# Designing a minibinder for a Tindallia acetyltransferase

The target is ribosomal-protein-alanine N-acetyltransferase from Tindallia: MKNEEAVIRPMKVEDIPGIIDIEVQCFPTPWTHHAFRMELRNKLAVYQVADINKKIAAYGGMWLIMDEAHITNVAVHPKFQGQGLGRKIMEALMEEARQRHMQRMTLEVRKSNETALGLYKSMDFLVSGIRPGYYHDNGEDAIIMWKNLIGSDFFI

The starting design is an 89-residue minibinder: QSLSDLAIELRDEFMKFLQAINEDEEDDEELDERYLKLIDKAADIMEKFKEAKDDDDDDDENKEMLKEQLDFIRKLVKDLKKFKVYFKI

This is the structural model for those sequences.
């Protein structure tokens, strides 16, 4: 079957080579294998992968600090883009954050990344500010966005 | 120990970490431990600011100072999240 279902699950150390494959293809300054191993040692970090037939199609992570979930990265392998995997990863992170009683979620995104901005706005993230020159590769500003998690439909 | 002192200590430790990277004088495991320690300390300090803010209803000037210091810690967290792009070991 051509369109196998993605399994969203916690990141394991064995997933890192597949995550690096995504990083190298998606970013001009990819995170290293070492950086992802550090995330496994970081007790604040929560990471999810999208696994399709034992291939890592997408990943995302966050740091849980105080009552805030701080997204670190979300990326989708180019071969698997256009299938809603970015949304599925974000939904899994939001679910984990809610289960851990986080009140809000925040992220940084390039001003030029219209696809990600569109996704986050569709998930009720709101622009709250700008961090000038945040991205070192080209000096691009970051758009800072926040989402309130406490209005979950589950509880009403 | 005051919350302002803790914020100053965190800033100073972050600056020392940046200096250690620039001077290339510590091994990778030492740098790793310092990075993780900075993250943990930032999270602990943010929790203490939340607790202090919840307890301090009568002092508007103190509440504004706590907000400013919490915003500083948030900016530091954003820098730590980004730093992995340039963390070379």
């Amino acid at each position: 079957m051509k369109n196998e279902e993605a399994v969203i699950r916690p990141m394991k150390v064995e997933d890192i080579p597949g995550i690096i494959d995504i990083e190298v293809q998606c970013f001009p300054t990819p995170w290293t294998h070492h950086a992802f191993r550090m995330e496994l040692r970081n007790k604040l970090a929560v990471y999810q992968v999208a696994d399709i037939n034992k291939k890592i199609a997408a990943y995302g992570g966050m740091w849980l600090i105080m009552d805030e979930a701080h997204i670190t990265n979300v990326a989708v392998h180019p071969k698997f883009q256009g299938q809603g995997l970015g949304r599925k990863i974000m939904e899994a992170l939001m679910e984990e954050a809610r289960q851990r009683h986080m009140q809000r979620m925040t992220l940084e995104v390039r001003k030029s990344n219209e696809t990600a901005l569109g996704l986050y706005k569709s998930m009720d993230f709101l622009v709250s500010g700008i961090r000038p020159g945040y991205y070192h590769d080209n000096g691009e500003d970051a758009i800072i966005m926040w989402k309130n998690l406490i209005g979950s439909d589950f509880f009403i | 120990q005051s919350l302002s002192d803790l914020a100053i200590e965190l800033r100073d430790e972050f600056m020392k970490f940046l200096q250690a990277i620039n001077e290339d004088e510590e091994d990778d495991e030492e740098l790793d431990e310092r990075y993780l320690k900075l993250i943990d300390k930032a999270a602990d300090i943010m929790e203490k600011f939340k607790e202090a803010k919840d307890d301090d209803d009568d002092d508007d000037e103190n509440k504004e100072m706590l907000k400013e210091q919490l915003d500083f810690i948030r900016k530091l967290v954003k820098d730590l999240k980004k730093f992995k792009v340039y963390f070379k070991i």

The site spans the target's helical residues His34, Met38 and Arg41, a strand surface around Trp63, Ile65, His70 and Glu108, and loops bearing Trp31, Met66 and His136. The binder meets it with its second and third helices. All structures and binding effects here are computed, not measured.

## 1. E29Q

Q: What happens when the binder's second helix loses a negative charge through E29Q?

A: Predicted binding is essentially unchanged. Neither Glu29 nor Gln29 keeps a steady contact with the target. The pose shifts, and the binder's Lys50 and Lys82 leave target Met66 and Tyr134 at no evident cost. The starting design remains the running best.

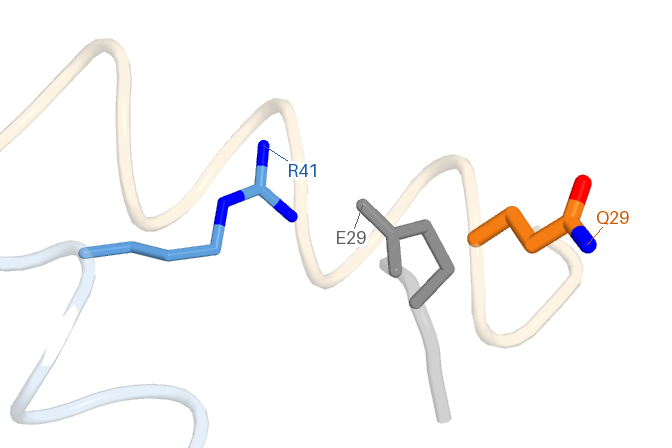
E29Q near target Arg41, with the old side chain gray, the new one orange and target residues blue. Throughout, dashed lines are the polar contacts of just the one model drawn; a bond that most other predictions lack is treated as absent in the text.

## 2. R74W/L80V

Q: How does the binder fare with R74W/L80V in its third helix?

A: This mutant is predicted to destabilize the complex and is dropped. Arg74 forms a salt bridge with target Glu68, whereas Trp74 lies against Trp63, Ile65 and His70, hydrogen-bonding to the histidine. The pose moves, and Val80 meets target Tyr134 and His136 instead of Leu80's partner, Trp63. The new packing may not repay the lost charge pair, but either substitution could be responsible.

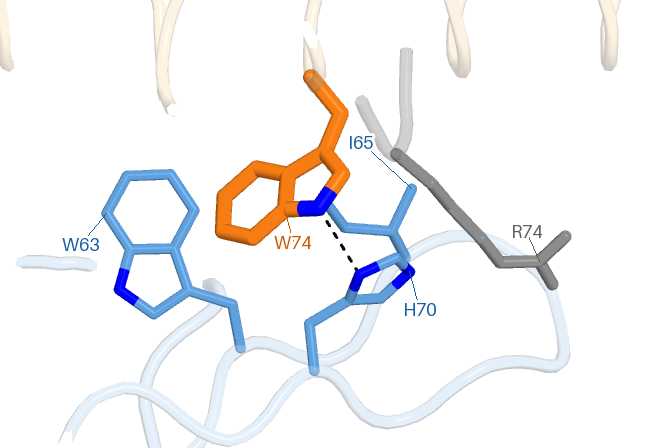
R74W with target Trp63, Ile65 and His70, the old binder overlaid on the new pose.

## 3. M46Q

Q: What does M46Q, a polar replacement in the second helix, do?

A: It is predicted to improve binding and becomes the running best. Like Met46, Gln46 rests against target Ile65 and Met66, but it also hydrogen-bonds to the backbone of Leu64 and Met66. An amide can satisfy exposed backbone groups as methionine cannot, which probably explains the gain. The pose also adjusts, bringing the binder's Lys78 onto target Ile65.

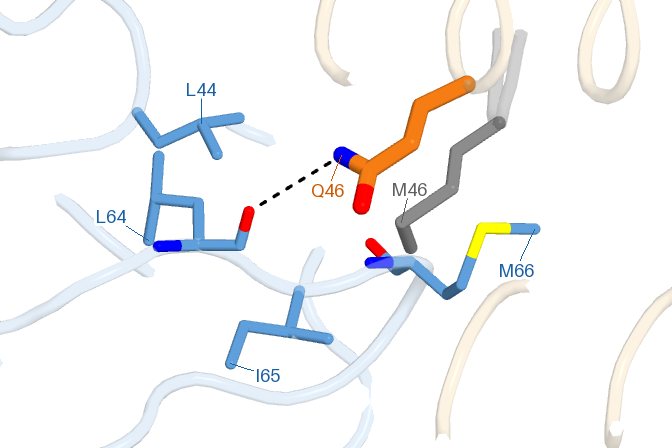
M46Q with target Leu44, Leu64, Ile65 and Met66, the old binder superimposed on the new pose.

## 4. Y35W/K78R

Q: What comes of enlarging a side chain on each binding helix with Y35W/K78R?

A: The pair is predicted to stabilize the complex and is carried forward. Tyr35 only grazes target Met38 and Trp63, while the larger Trp35 settles against Trp63. Arg78 keeps Lys78's packing on target Ile65 and His70 but loses its salt bridge to Glu68. Elsewhere, the binder's Lys81 gains a hydrogen bond to the backbone of target Ile71. Fuller aromatic contact is a plausible benefit, though neither substitution is tested alone.

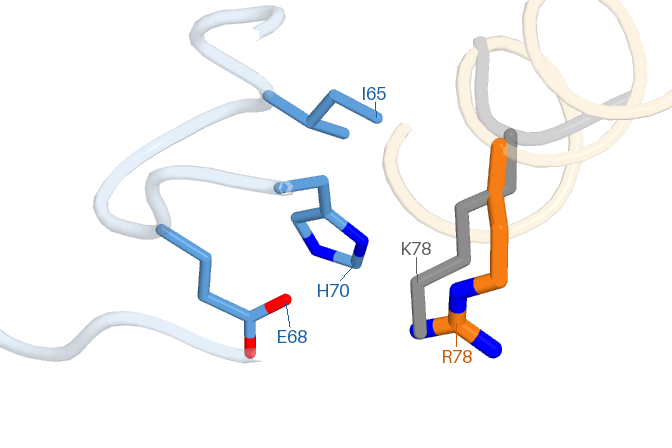
K78R beside target Ile65, Glu68 and His70.

## 5. Q46L/K82L/K88M

Q: How does the hydrophobic trio Q46L/K82L/K88M compare with the running best?

A: It is predicted to impair binding severely and is discarded. Leu46 still touches target Ile65 and Met66 but cannot make glutamine's backbone hydrogen bonds. Leu82 meets target Tyr134 and removes Lys82's positive charge from beside Arg131. In the binder's terminal loop, Met88 gives up Lys88's contacts with target Thr29, Pro30 and Trp31, merely brushing Thr32. Given mutant 3, losing the amide is a likely contributor, although the three effects cannot be separated.

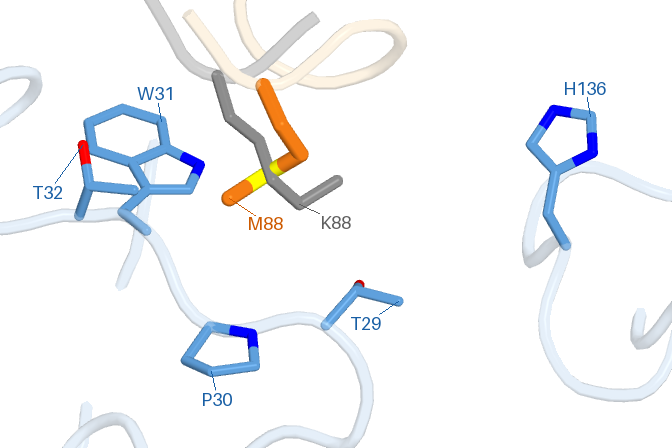
K88M amid target Thr29, Pro30, Trp31, Thr32 and His136.

## 6. K81M/K82D/I89F

Q: What is the effect of K81M/K82D/I89F, toward the binder's C-terminus?

A: Binding is predicted to improve, making this the running best. Met81 loses Lys81's hydrogen bond to target Ile71 but keeps its packing against Trp63, Ile65, His70 and Thr72, a partly hydrophobic patch that may prefer an uncharged chain. Asp82 has no steady partner, yet removes the likely repulsion from target Arg131. Phe89, like Ile89, only skims the target's helix. Meanwhile, the binder's Arg78 gains a hydrogen bond to target His70 and a salt bridge to Glu108. No single substitution can be credited.

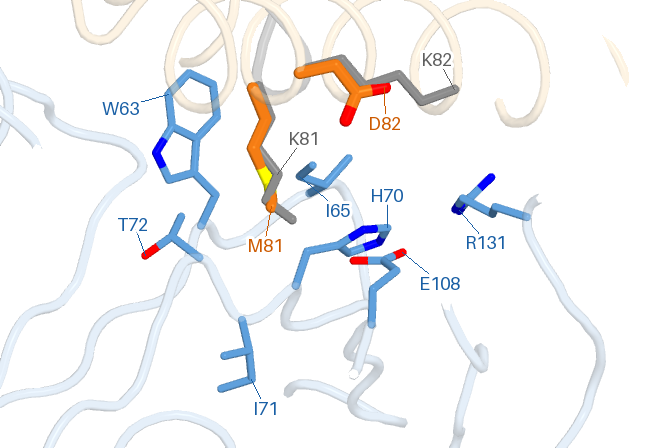
K81M and K82D with target Trp63, Ile65, His70, Ile71, Thr72, Glu108 and Arg131.

## 7. L80M/Y86E

Q: How does the third helix respond to L80M/Y86E?

A: The predicted complex is about as stable as before, so the running best stays. Met80 takes over Leu80's contact with target Trp63. Glu86 lies against target His136, as Tyr86 does, and adds a hydrogen bond. That bond may do little more than repay the cost of stripping water from a carboxylate.

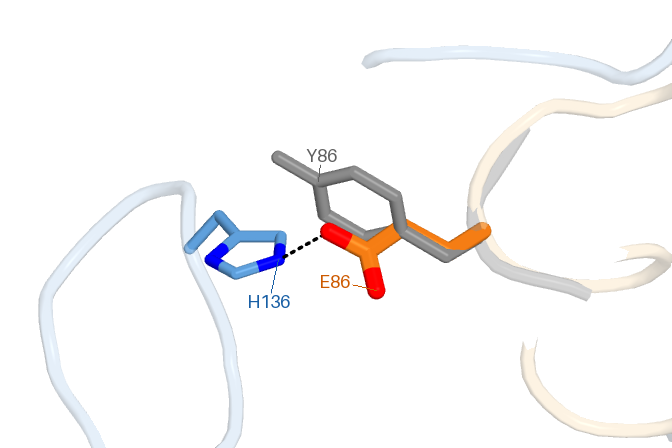
Y86E next to target His136.

## 8. V77A/V85I

Q: What if one binder valine shrinks and another grows, in V77A/V85I?

A: Predicted binding hardly changes, and neither substitution is kept. Ala77 retains Val77's contact with target Ile65 but no longer reaches Trp63. Ile85 trades Val85's packing on target Thr72 for glancing contacts with Trp31 and Tyr134. The binder's Arg74 and Tyr86 pick up target Ile65 and Tyr134 respectively, perhaps compensating.

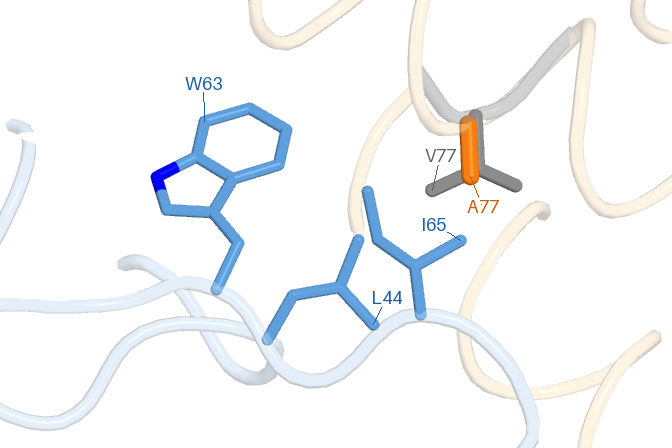
V77A among target Leu44, Trp63 and Ile65.

## 9. D28Q/V85I

Q: What does V85I do with a different partner, in D28Q/V85I?

A: The mutant is predicted to bind much like the running best, which stands. Asp28, in the second helix, has no lasting target contact, and Gln28 just reaches His34. Ile85 only grazes target Trp31 and Thr72, so its extra carbon apparently finds no pocket to fill.

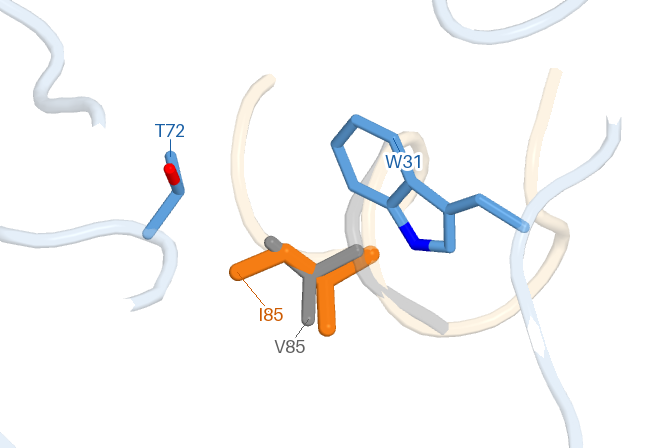
V85I near target Trp31 and Thr72.

## 10. L70I

Q: What follows from moving a side-chain branch in the third helix with L70I?

A: The substitution is predicted to be neutral and is not adopted. Both isomers lie against target Met66, whose flexible chain can probably accommodate either shape. New contacts from the binder's Lys50 to target Met66 and from Val85 to Trp31 bring no clear benefit.

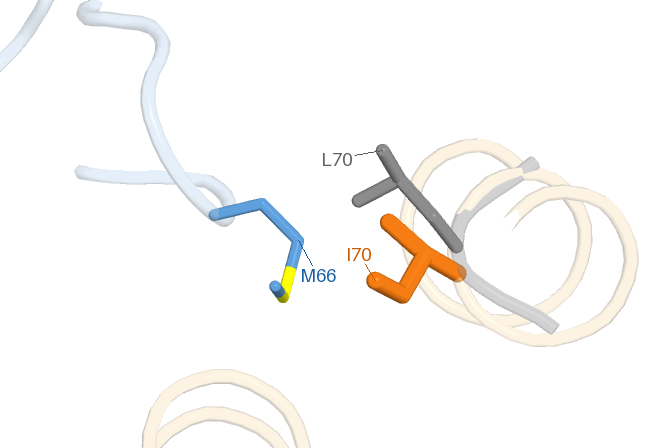
L70I beside target Met66.

## 11. D28Q/R74K

Q: How does D28Q/R74K, which exchanges one basic residue for another, perform?

A: It leaves predicted stability about level and is set aside. Lys74 preserves the salt bridges that Arg74 now makes with target Asp67 and Glu68, stays near the like-charged Arg104, and adds packing on Ile65 and Met66. Gln28 again brushes target His34. Together with mutant 2, this suggests that positive charge matters more here than added packing.

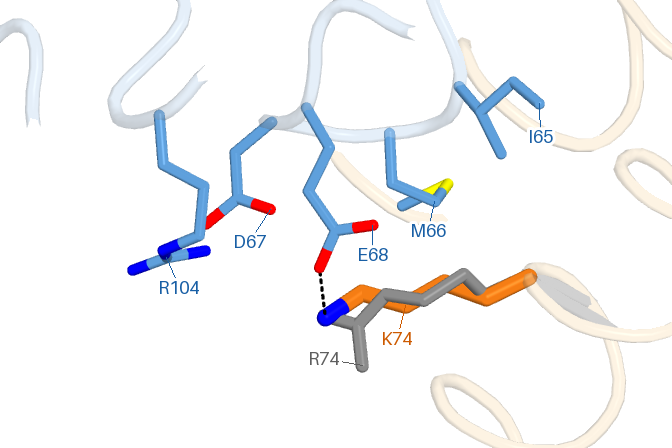
R74K with target Ile65, Met66, Asp67, Glu68 and Arg104.

## 12. D28Q/I73Y

Q: What happens when D28Q/I73Y puts an aromatic ring on the third helix?

A: There is no appreciable predicted effect, and the running best holds. Tyr73 contacts target Met66 just as Ile73 does, finding no new partner, while Gln28 stays at the margin of His34. The binder's Arg78 and Met81 slip off target Ile65 without an evident penalty.

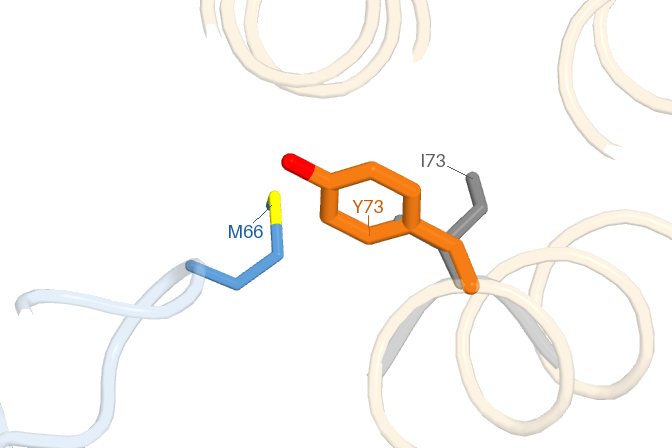
I73Y against target Met66.

## 13. D28Q/R74K/L80M

Q: What do three familiar substitutions do together in D28Q/R74K/L80M?

A: Predicted binding is again comparable, so the combination is not retained. Gln28 skims target His34, Lys74 maintains arginine's salt bridges to Asp67 and Glu68, and Met80 replaces leucine against Trp63. The binder's Val85 gains packing and a backbone hydrogen bond with target Trp31, while Met81 loses Ile65. These small changes may offset one another.

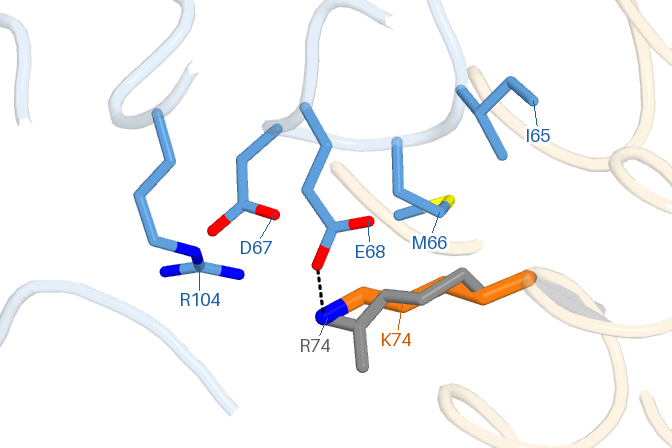
R74K in the triple mutant, with target Ile65, Met66, Asp67, Glu68 and Arg104.

## 14. D28Q/V77A

Q: How does the smaller side chain at position 77 fare in D28Q/V77A?

A: The mutant is predicted to roughly match the running best and does not replace it. Gln28 remains peripheral. As in mutant 8, Ala77 loses valine's contact with target Trp63 but keeps Ile65, which the binder's Arg74 also reaches. Valine's extra bulk therefore seems dispensable.

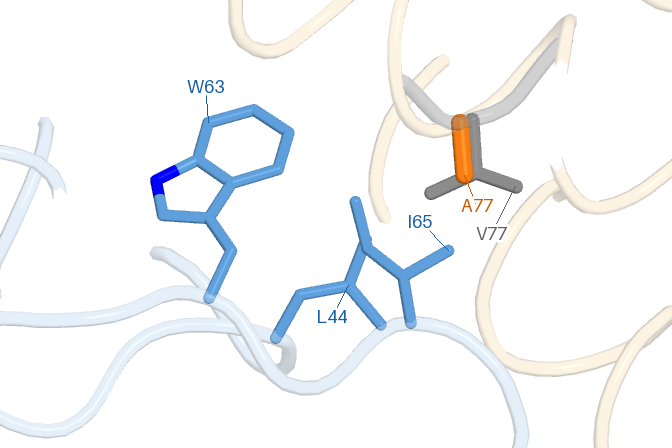
V77A, from the D28Q/V77A mutant, with target Leu44, Trp63 and Ile65.

## 15. K88G

Q: What does removing a side chain from the binder's terminal loop with K88G do?

A: It is predicted to make little difference and is not carried forward. Lys88 lies along target Thr29, Pro30 and Trp31, whereas Gly88 only grazes Trp31 and Ala35. The binder's Val85 gains a backbone hydrogen bond to target Trp31. Losing the lysine's contacts therefore seems unlikely to explain mutant 5 by itself.

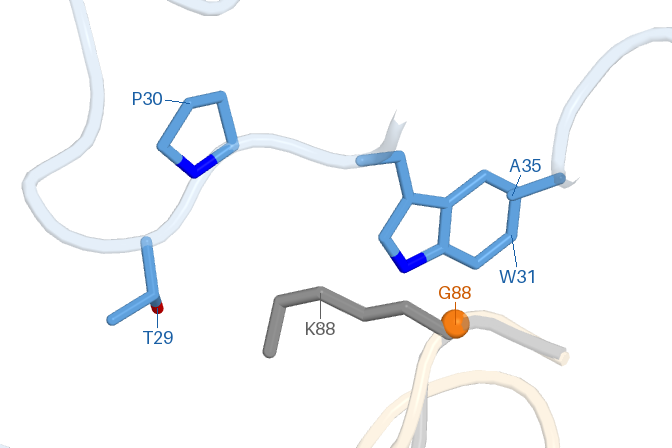
K88G near target Thr29, Pro30, Trp31 and Ala35.

## What this target wants

The overall best is mutant 6, which carries Y35W/M46Q/K78R/K81M/K82D/I89F. It is predicted to bind far better than the starting design, with a confidently modelled interface.

Its sequence is: QSLSDLAIELRDEFMKFLQAINEDEEDDEELDERWLKLIDKAADIQEKFKEAKDDDDDDDENKEMLKEQLDFIRKLVRDLMDFKVYFKF

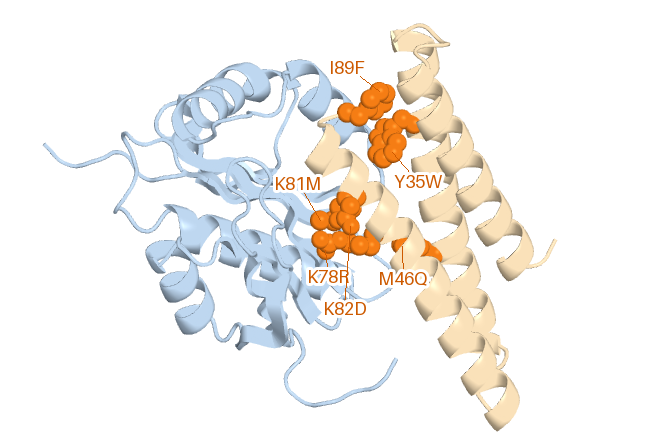
The final complex, with the target pale blue, the binder pale orange and side chains that differ from the start as orange spheres.

The predictions favor a hydrophobic core over target Trp63 and Ile65, supplied by the binder's Trp35, Ile39, Val77, Leu80 and Met81. Beside it, they favor glutamine at position 46 to hydrogen-bond with the backbone of target Leu64 and Met66, the only gain traced to a single substitution.

Around this core, the models favor matched charges: arginine or lysine at binder position 74 for target Asp67 and Glu68, Arg78 for Glu108, and perhaps no positive charge at 82, near Arg131. The binder's Glu33, Asp40 and Lys84 pair with target Arg41, Lys43 and Glu39 respectively, though they are never varied.

Binder positions 28, 29, 70, 73, 77, 85, 86 and 88 can change with little predicted effect, and 80 accepts methionine. The predictions argue against trading the amide at 46 or the charge at 74 for hydrophobic bulk, although both warnings come from mutants with several substitutions.